# Reshaping a nanobody against a DNA repair methyltransferase

The target is methylated-DNA--protein-cysteine methyltransferase from Candidatus Dojkabacteria, possibly a single domain of it: MSTASDAVFRSLRLVPKGRVVTYGQLASASGIKSARAVGRILHNNPNIETNPCHRVVFADGSLSESFAFGGFEAQYELLRSEGVFFSKNKVDLKISGYHFREVDGSPLS

The starting binder is a nanobody: QVQLVESGGALVQPGGSLRLSCAASGFTVGGNYMRWYRQAPGKEREWVAGMVAGSTRKSYEDSVKGRFTISRDDARNTVYLQMNSLKPEDTAVYYCNVKIGQKYWGQGTQVTVSS

The predicted pose of the binder on its target:
């Protein structure tokens, strides 16, 4: 069990259906300095039903070819099914992006 | 040898139900992203539903959401599509699909919804 892994999955569970966050946003919300470390943690996700790792995208809205649960197409179809909006095969973060909140309700970034 | 064999297609009345099966060999359905597609006469083949490797999380095309359910039986190495509240627009040949390097398709099973 990893404290970093627990923090990442706890923050990930806040991301609602139909919304996405970036690796950088998830890192920031979880107290992790490295988006790369977040990616490694998500790749070892034991349960996508509990931990919706498909809702994590790159900063430009692009999806992962190495998405652990079926590659790009699986991530794309899951997000489309949840109502996430795409422009040219990238998530439109202005429409479908999610912003974590501070404990006082203010945006994290 | 990757093989997919669909079955269960039939003629049904609007509002009816039907369950399709996709028997797989040469790989495990539980370890792969399994998908259903359909192709209506004169139209392009379209994605219908998918089921994530190693989980029960599922995805659906908007027009079938709430009416169709994809499922998997790992012991029988078979994927199912339960189709409820069928409409004439659901008339198509239904195909099971997997990507293992390349995409593999079955021969399809005909579903006809007609009053």
């Amino acid at each position: 069990m990893s404290t970093a892994s627990d923090a990442v999955f706890r923050s990930l569970r806040l991301v609602p259906k139909g919304r996405v966050v970036t690796y950088g946003q998830l890192a920031s919300a979880s107290g992790i300095k490295s988006a790369r470390a977040v990616g490694r943690i998500l790749h070892n996700n034991p349960n996508i039903e509990t931990n919706p790792c498909h809702r994590v995208v790159f900063a430009d809205g692009s999806l992962s070819e190495s998405f652990a649960f079926g590659g790009f197409e699986a991530q794309y179809e899951l997000l489309r099914s949840e109502g996430v909006f795409f422009s040219k095969n990238k998530v439109d973060l202005k429409i479908s992006g999610y912003h974590f909140r501070e404990v006082d309700g203010s945006p994290l970034s | 040898q990757v093989q997919l064999v669909e079955s269960g297609g039939a003629l049904v009345q609007p509002g009816g139900s039907l369950r399709l099966s996709c028997a797989a060999s040469g790989f495990t359905v539980g370890g792969n992203y399994m998908r259903w597609y359909r192709q209506a006469p004169g139209k392009e083949r379209e994605w219908v539903a998918g089921m994530v490797a190693g989980s029960t999380r599922k995805s659906y095309e908007d027009s079938v959401k709430g009416r169709f359910t994809i499922s998997r039986d790992d012991a029988r190495n078979t994927v199912y599509l339960q189709m409820n509240s069928l409409k004439p627009e659901d008339t198509a040949v239904y195909y099971c699909n997997v990507k293992i390097g390349q995409k593999y398709w079955g021969q399809g099973t005909q579903v006809t919804v007609s009053s």

The target site combines helical residues (Glu73, Ala74, Glu77, Leu78, Arg80 and Ser81) with loop residues (Ile48, Glu49, His54, Phe69 and Gly70). Numbering runs sequentially along each chain, without an antibody scheme. All structures and binding effects here are computed, not measured in a laboratory.

## CDR1 and CDR2 across the target helix

Is the Tyr33Ile design worse at binding than the running best, our starting nanobody? Yes, it is predicted to be far worse. The binder's Tyr33, in CDR1, rests against target Ala74 and Glu77 and hydrogen-bonds to the latter. Isoleucine has neither the ring nor the hydroxyl, which may explain why no reliable pose emerges.

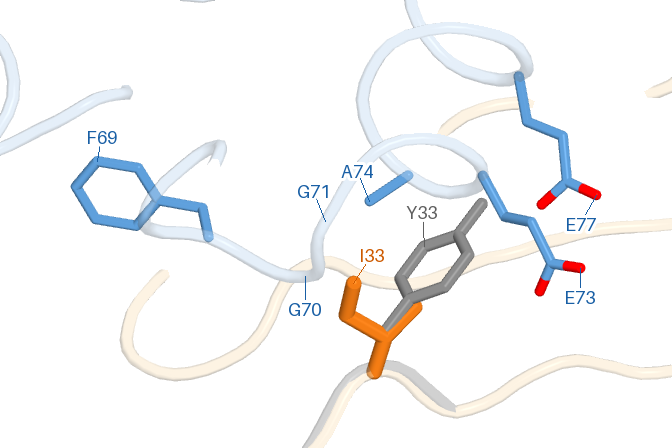
Tyr33Ile, overlaid on the earlier pose near target Ala74 and Glu77, with the old side chain gray, the new one orange and target residues blue. Each close-up shows one of several predicted models, with close polar atoms joined by dashes; the text follows the consensus of the predictions, so the two can differ.

How would binding shift if the binder took on Tyr33Phe, Val52Ile, Ser55Ala and Arg57Leu? It would likely weaken. Phe33 keeps the ring contacts but loses the hydrogen bond to target Glu77. In CDR2, Ile52 lets go of target Ile48, Ala55 leans on target Glu49, and Leu57 gives up arginine's polar side-chain contacts. No single mutation can be blamed.

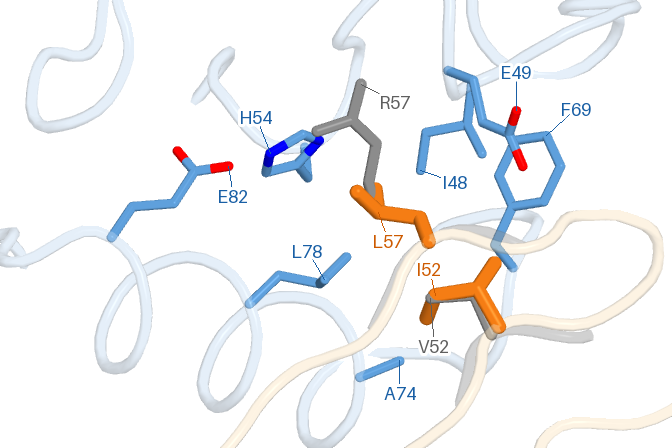
Arg57Leu and Val52Ile near target Ile48, Glu49, Phe69 and Leu78.

If we introduce Tyr33His, Arg35Trp, Val52Thr and Arg57Glu, should we expect improvement? No, expect a steep decline, with no dependable pose. The binder's Arg35, in CDR1, forms salt bridges with target Glu73 and Glu77, which tryptophan cannot replace. Glu57 would also put acid near target Glu49 and Glu82, though the causes cannot be separated.

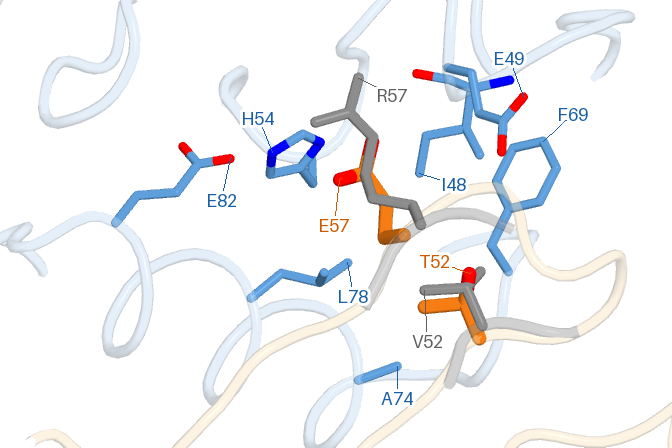
Arg57Glu and Val52Thr, overlaid on the earlier pose near target Ile48, Glu49, Leu78 and Glu82.

Tyr33Asp, Val52Trp, Ser59Thr and Lys99Gly: keep or toss? Toss; predicted binding is far worse, and the placement is uncertain. Binder Asp33 could repel target Glu77, while Trp52 could crowd the patch formed by target Ile48, Phe69 and Leu78. The binder's Ser59, against target Glu77 and Leu78, and Lys99, grazing target Glu73, change too, so these remain guesses.

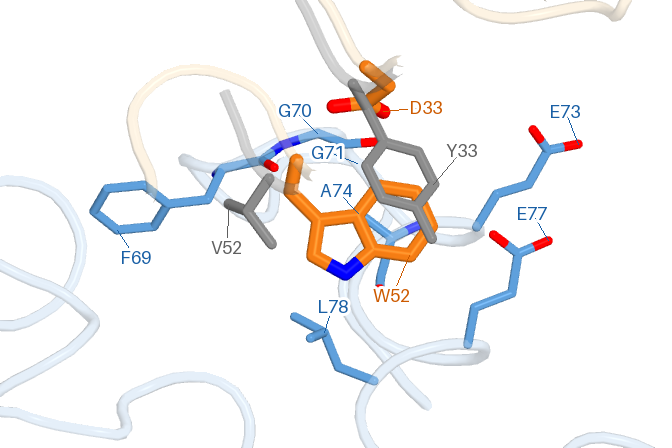
Tyr33Asp and Val52Trp, overlaid on the earlier pose near target Phe69, Glu77 and Leu78.

Does Tyr33Ser improve, impair or maintain binding? It likely impairs it severely, leaving no convincing pose. Serine has a hydroxyl, but is probably too short to reach target Glu77 or cover Ala74. The binder stays as it started.

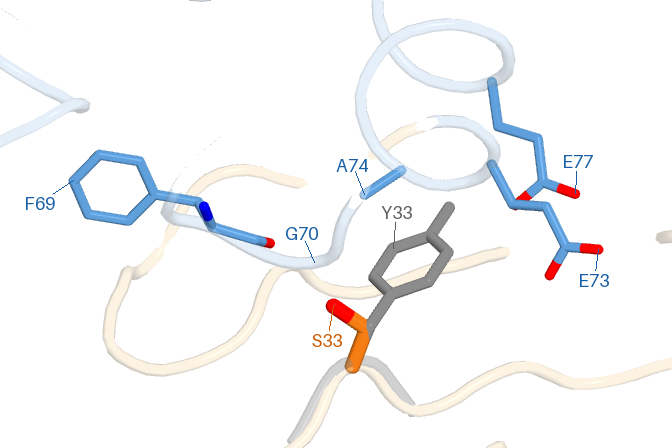
Tyr33Ser, overlaid on the earlier pose near target Ala74 and Glu77.

## CDR2 and the target loops

Could you tell me whether Arg57Leu alone improves affinity? Yes, predicted affinity improves, making this the running best. Binder Arg57 hydrogen-bonds to the backbone of target Ile48 and Glu49 and pairs with Glu82, but sits close to the target's positive Arg55. Leucine keeps the contacts with target Ile48 and Leu78 and the backbone bond to Glu49. Relief from charge repulsion may outweigh the lost polar bonds.

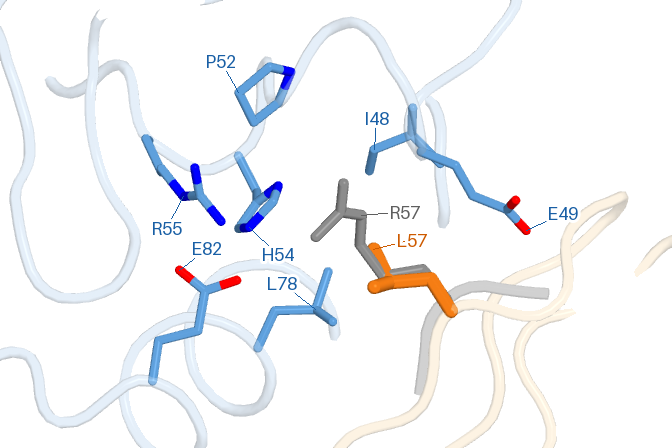
Arg57Leu near target Ile48, Arg55, Leu78 and Glu82.

Is the Thr56Ala design worse than the running best? No, it is predicted to be about equivalent, and is not carried forward. Binder position 56 loses its side-chain hydrogen bond to target Glu49 but keeps its backbone bond, while Leu57 loses its own. The threonine hydroxyl seems dispensable.

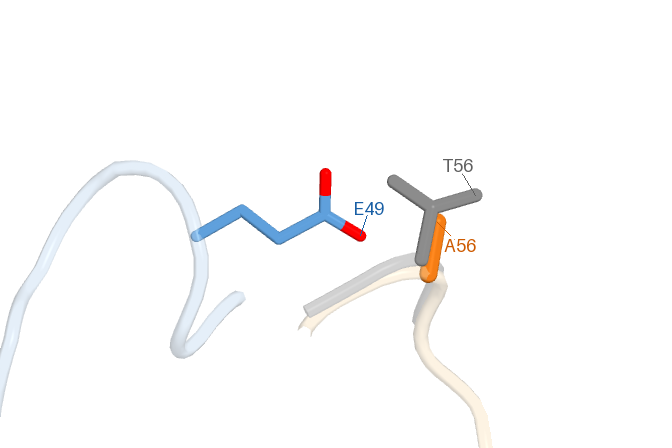
Thr56Ala beside target Glu49.

How would binding shift with Ala53Pro? It would probably strengthen, and this becomes the running best. The binder's Ala53 only brushes target Phe69, whereas proline settles against it. Binder Val52 gains contact with target Ile48, although Leu57 loses its backbone bond to target Glu49. Proline's ring suits an aromatic neighbor and may also steady CDR2.

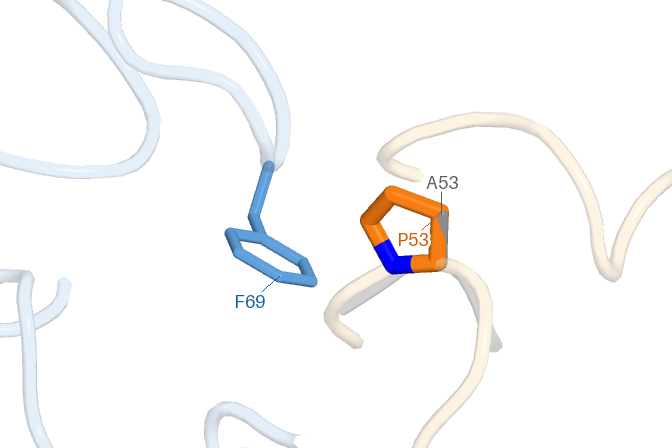
Ala53Pro beside target Phe69.

Should we expect Leu57Pro to improve the binder? No, expect a large decline. Proline touches target Ile48 and Glu49 but misses Leu78. Binder Val52 also leaves target Ile48 and Phe69, and binder Ser55 leaves Glu49. Those wider losses suggest that a constrained backbone here distorts the loop.

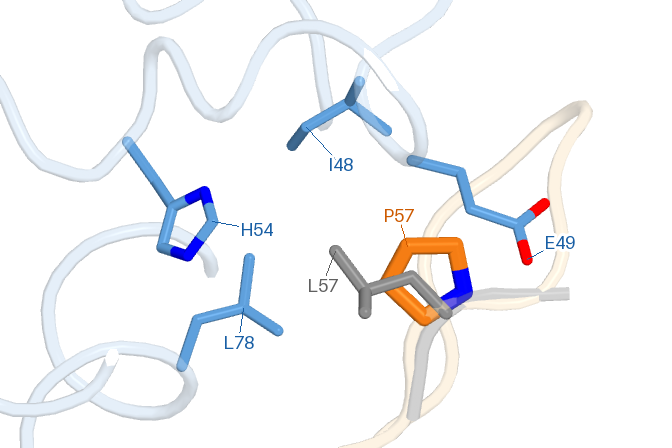
Leu57Pro near target Ile48, Glu49 and Leu78.

## CDR3 and the center of the interface

Lys99Gly: keep or toss? Toss; modelled binding worsens sharply, and no trustworthy pose remains. In the running best, this CDR3 lysine forms a salt bridge with target Glu73. Glycine removes the charge and may loosen the loop.

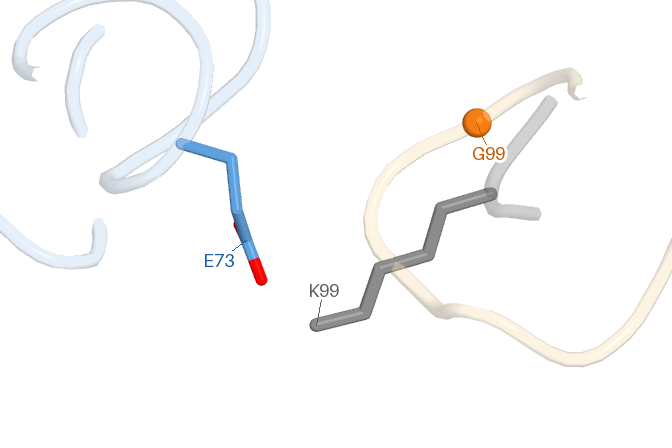
Lys99Gly, overlaid on the earlier pose beside target Glu73.

Do Tyr33Phe, Arg35His, Pro53Tyr and Leu57Val together improve, impair or maintain binding? They likely impair it greatly, with no settled pose. The binder loses the hydroxyl and the dependable positive charge that engage target Glu77. It also puts a bulky ring beside target Phe69 and shortens the side chain facing target Ile48 and Leu78. Any of these could contribute.

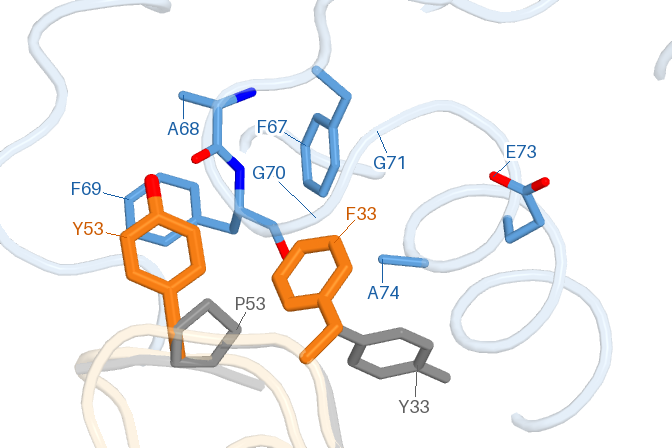
Tyr33Phe and Pro53Tyr, overlaid on the earlier pose near target Phe69, Gly70 and Ala74.

Does Ile100Val raise the binder's affinity? No, predicted affinity is roughly steady. Neither side chain at this CDR3 position makes lasting contact with the target, and the binder retains isoleucine.

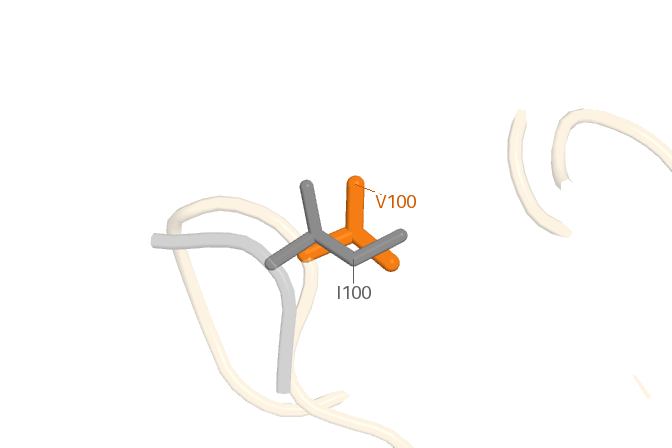
Ile100Val, with no target residue close enough to draw.

Is the Val52Glu design worse than the running best? Yes, it is predicted to be much worse, and cannot be placed reliably. The binder's Val52 nestles among target Ile48, Phe69 and Leu78. Burying a negative charge in that nonpolar patch is probably costly.

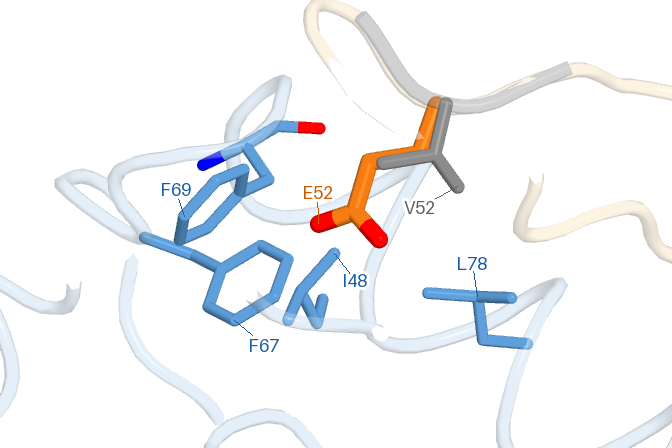
Val52Glu, overlaid on the earlier pose near target Ile48, Phe69 and Leu78.

## The acidic patch and the edges of the site

How would binding shift with Gly31Lys, Arg35Lys, Gly54Leu and Thr56Ser? It would probably strengthen, and all four enter the running best. Binder Lys35 forms salt bridges with both target Glu73 and Glu77, where Arg35 in the preceding best bridges only to Glu77. Binder Leu54 adds a contact with target Phe69, Ser56 keeps just the backbone bond to target Glu49, and Lys31 has no steady partner.

The neighbors adjust too: binder Tyr33 reaches target Glu73, Pro53 reaches Gly70, and Leu57 trades Leu78 for Glu49, while Val52 releases Ile48 and Phe69. Better charge pairing and added nonpolar cover are plausible reasons for the gain, but the credit belongs to the group.

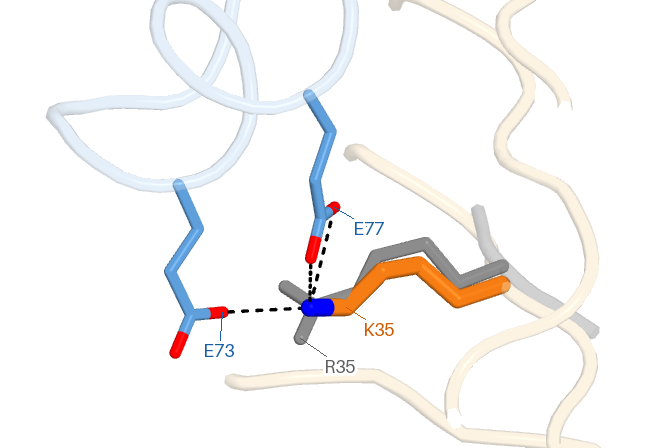
Arg35Lys beside target Glu73 and Glu77.

If we introduce Gln102Lys, should we expect improvement? No, expect no meaningful change. Neither residue at this CDR3 position holds a contact with the target, so the extra charge apparently finds no partner. Glutamine stays.

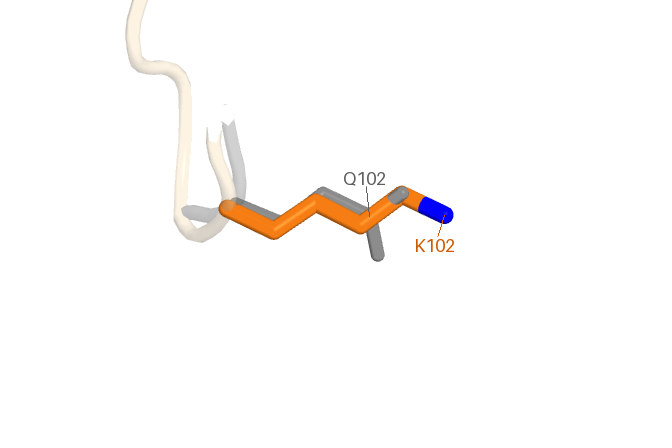
Gln102Lys, with no target residue near enough to appear.

Ser55Lys: keep or toss? Toss; predicted binding falls a long way. The binder's Ser55 lies against target Glu49. Lysine makes a backbone hydrogen bond to that residue, but brings its charge close to target Arg55, and the pose shifts. Binder Val52 gains target Glu77 and Leu54 gains Ile48, yet Tyr33, Lys35 and framework Trp47 all lose their polar bonds to Glu77. Repulsion at the edge may be dislodging the center.

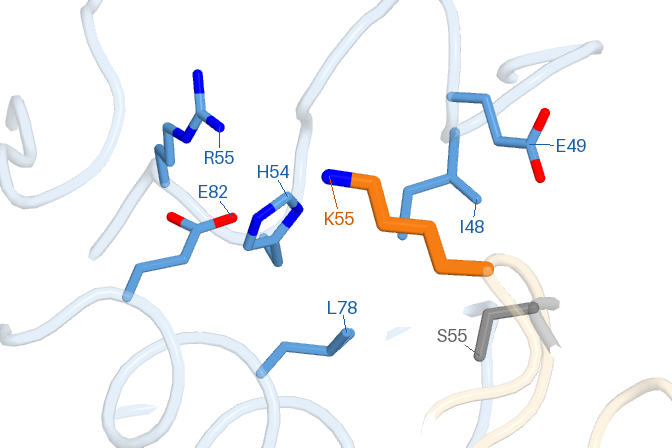
Ser55Lys near target Glu49 and Arg55, with the old binder overlaid on the new pose.

With CDR2 now remodelled, does Leu57Pro improve, impair or maintain binding? It likely impairs it heavily, this time leaving no credible pose. Binder Leu57 now lies against target Ile48 and Glu49, and proline again seems a poor fit for the loop.

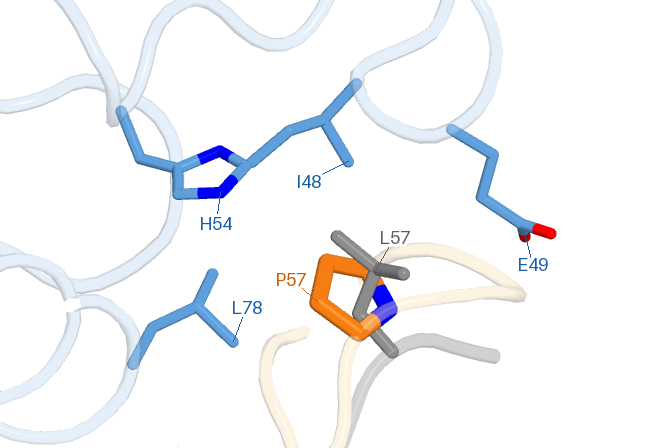
Leu57Pro, overlaid on the earlier pose near target Ile48 and Glu49.

Could you tell me whether Lys35Asn improves affinity? No, predicted affinity drops steeply, and the binder's position becomes unclear. Short, neutral asparagine cannot reproduce the salt bridges to target Glu73 and Glu77, which probably help anchor the complex.

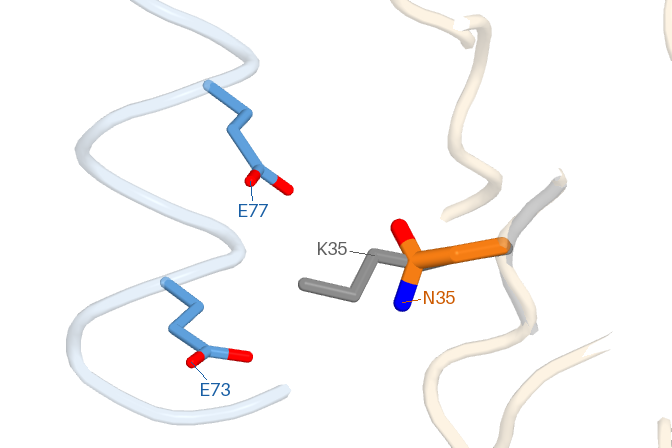
Lys35Asn, overlaid on the earlier pose beside target Glu73 and Glu77.

## The whole interface

The best design carries Gly31Lys, Arg35Lys, Ala53Pro, Gly54Leu, Thr56Ser and Arg57Leu. It is predicted to bind far better than the starting nanobody, with a confidently modelled interface.

Its sequence is: QVQLVESGGALVQPGGSLRLSCAASGFTVGKNYMKWYRQAPGKEREWVAGMVPLSSLKSYEDSVKGRFTISRDDARNTVYLQMNSLKPEDTAVYYCNVKIGQKYWGQGTQVTVSS

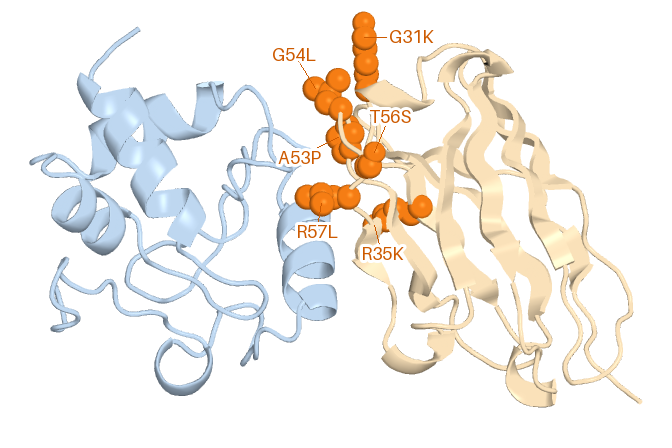
The final complex, with the target pale blue, the binder pale orange and side chains that differ from the start as orange spheres.

The predictions favor a binder that meets target Glu73 and Glu77 with positive charges and hydrogen-bond donors. That means tyrosine at binder position 33, a long basic side chain at 35, and lysine retained at 99. Binder Trp47 and Lys103 also engage these glutamates, and framework Tyr60 and Lys65 hydrogen-bond to target Ser81, though none of those four is varied here.

Across target Ile48, Phe69 and Leu78, the predictions favor nonpolar CDR2 side chains: valine at 52, proline at 53 and leucine at 57, with leucine at 54 supported only as part of a group. Binder position 56 holds target Glu49 through its backbone and tolerates small side chains, while the modest changes at 100 and 102 matter little.

The modelled results argue against replacing the binder's Tyr33 with a smaller residue, removing the charge at 35 or 99, or putting acid at 52 or proline at 57. They also disfavor positive charge at binder positions 55 and 57, where the target's own Arg55 is close by.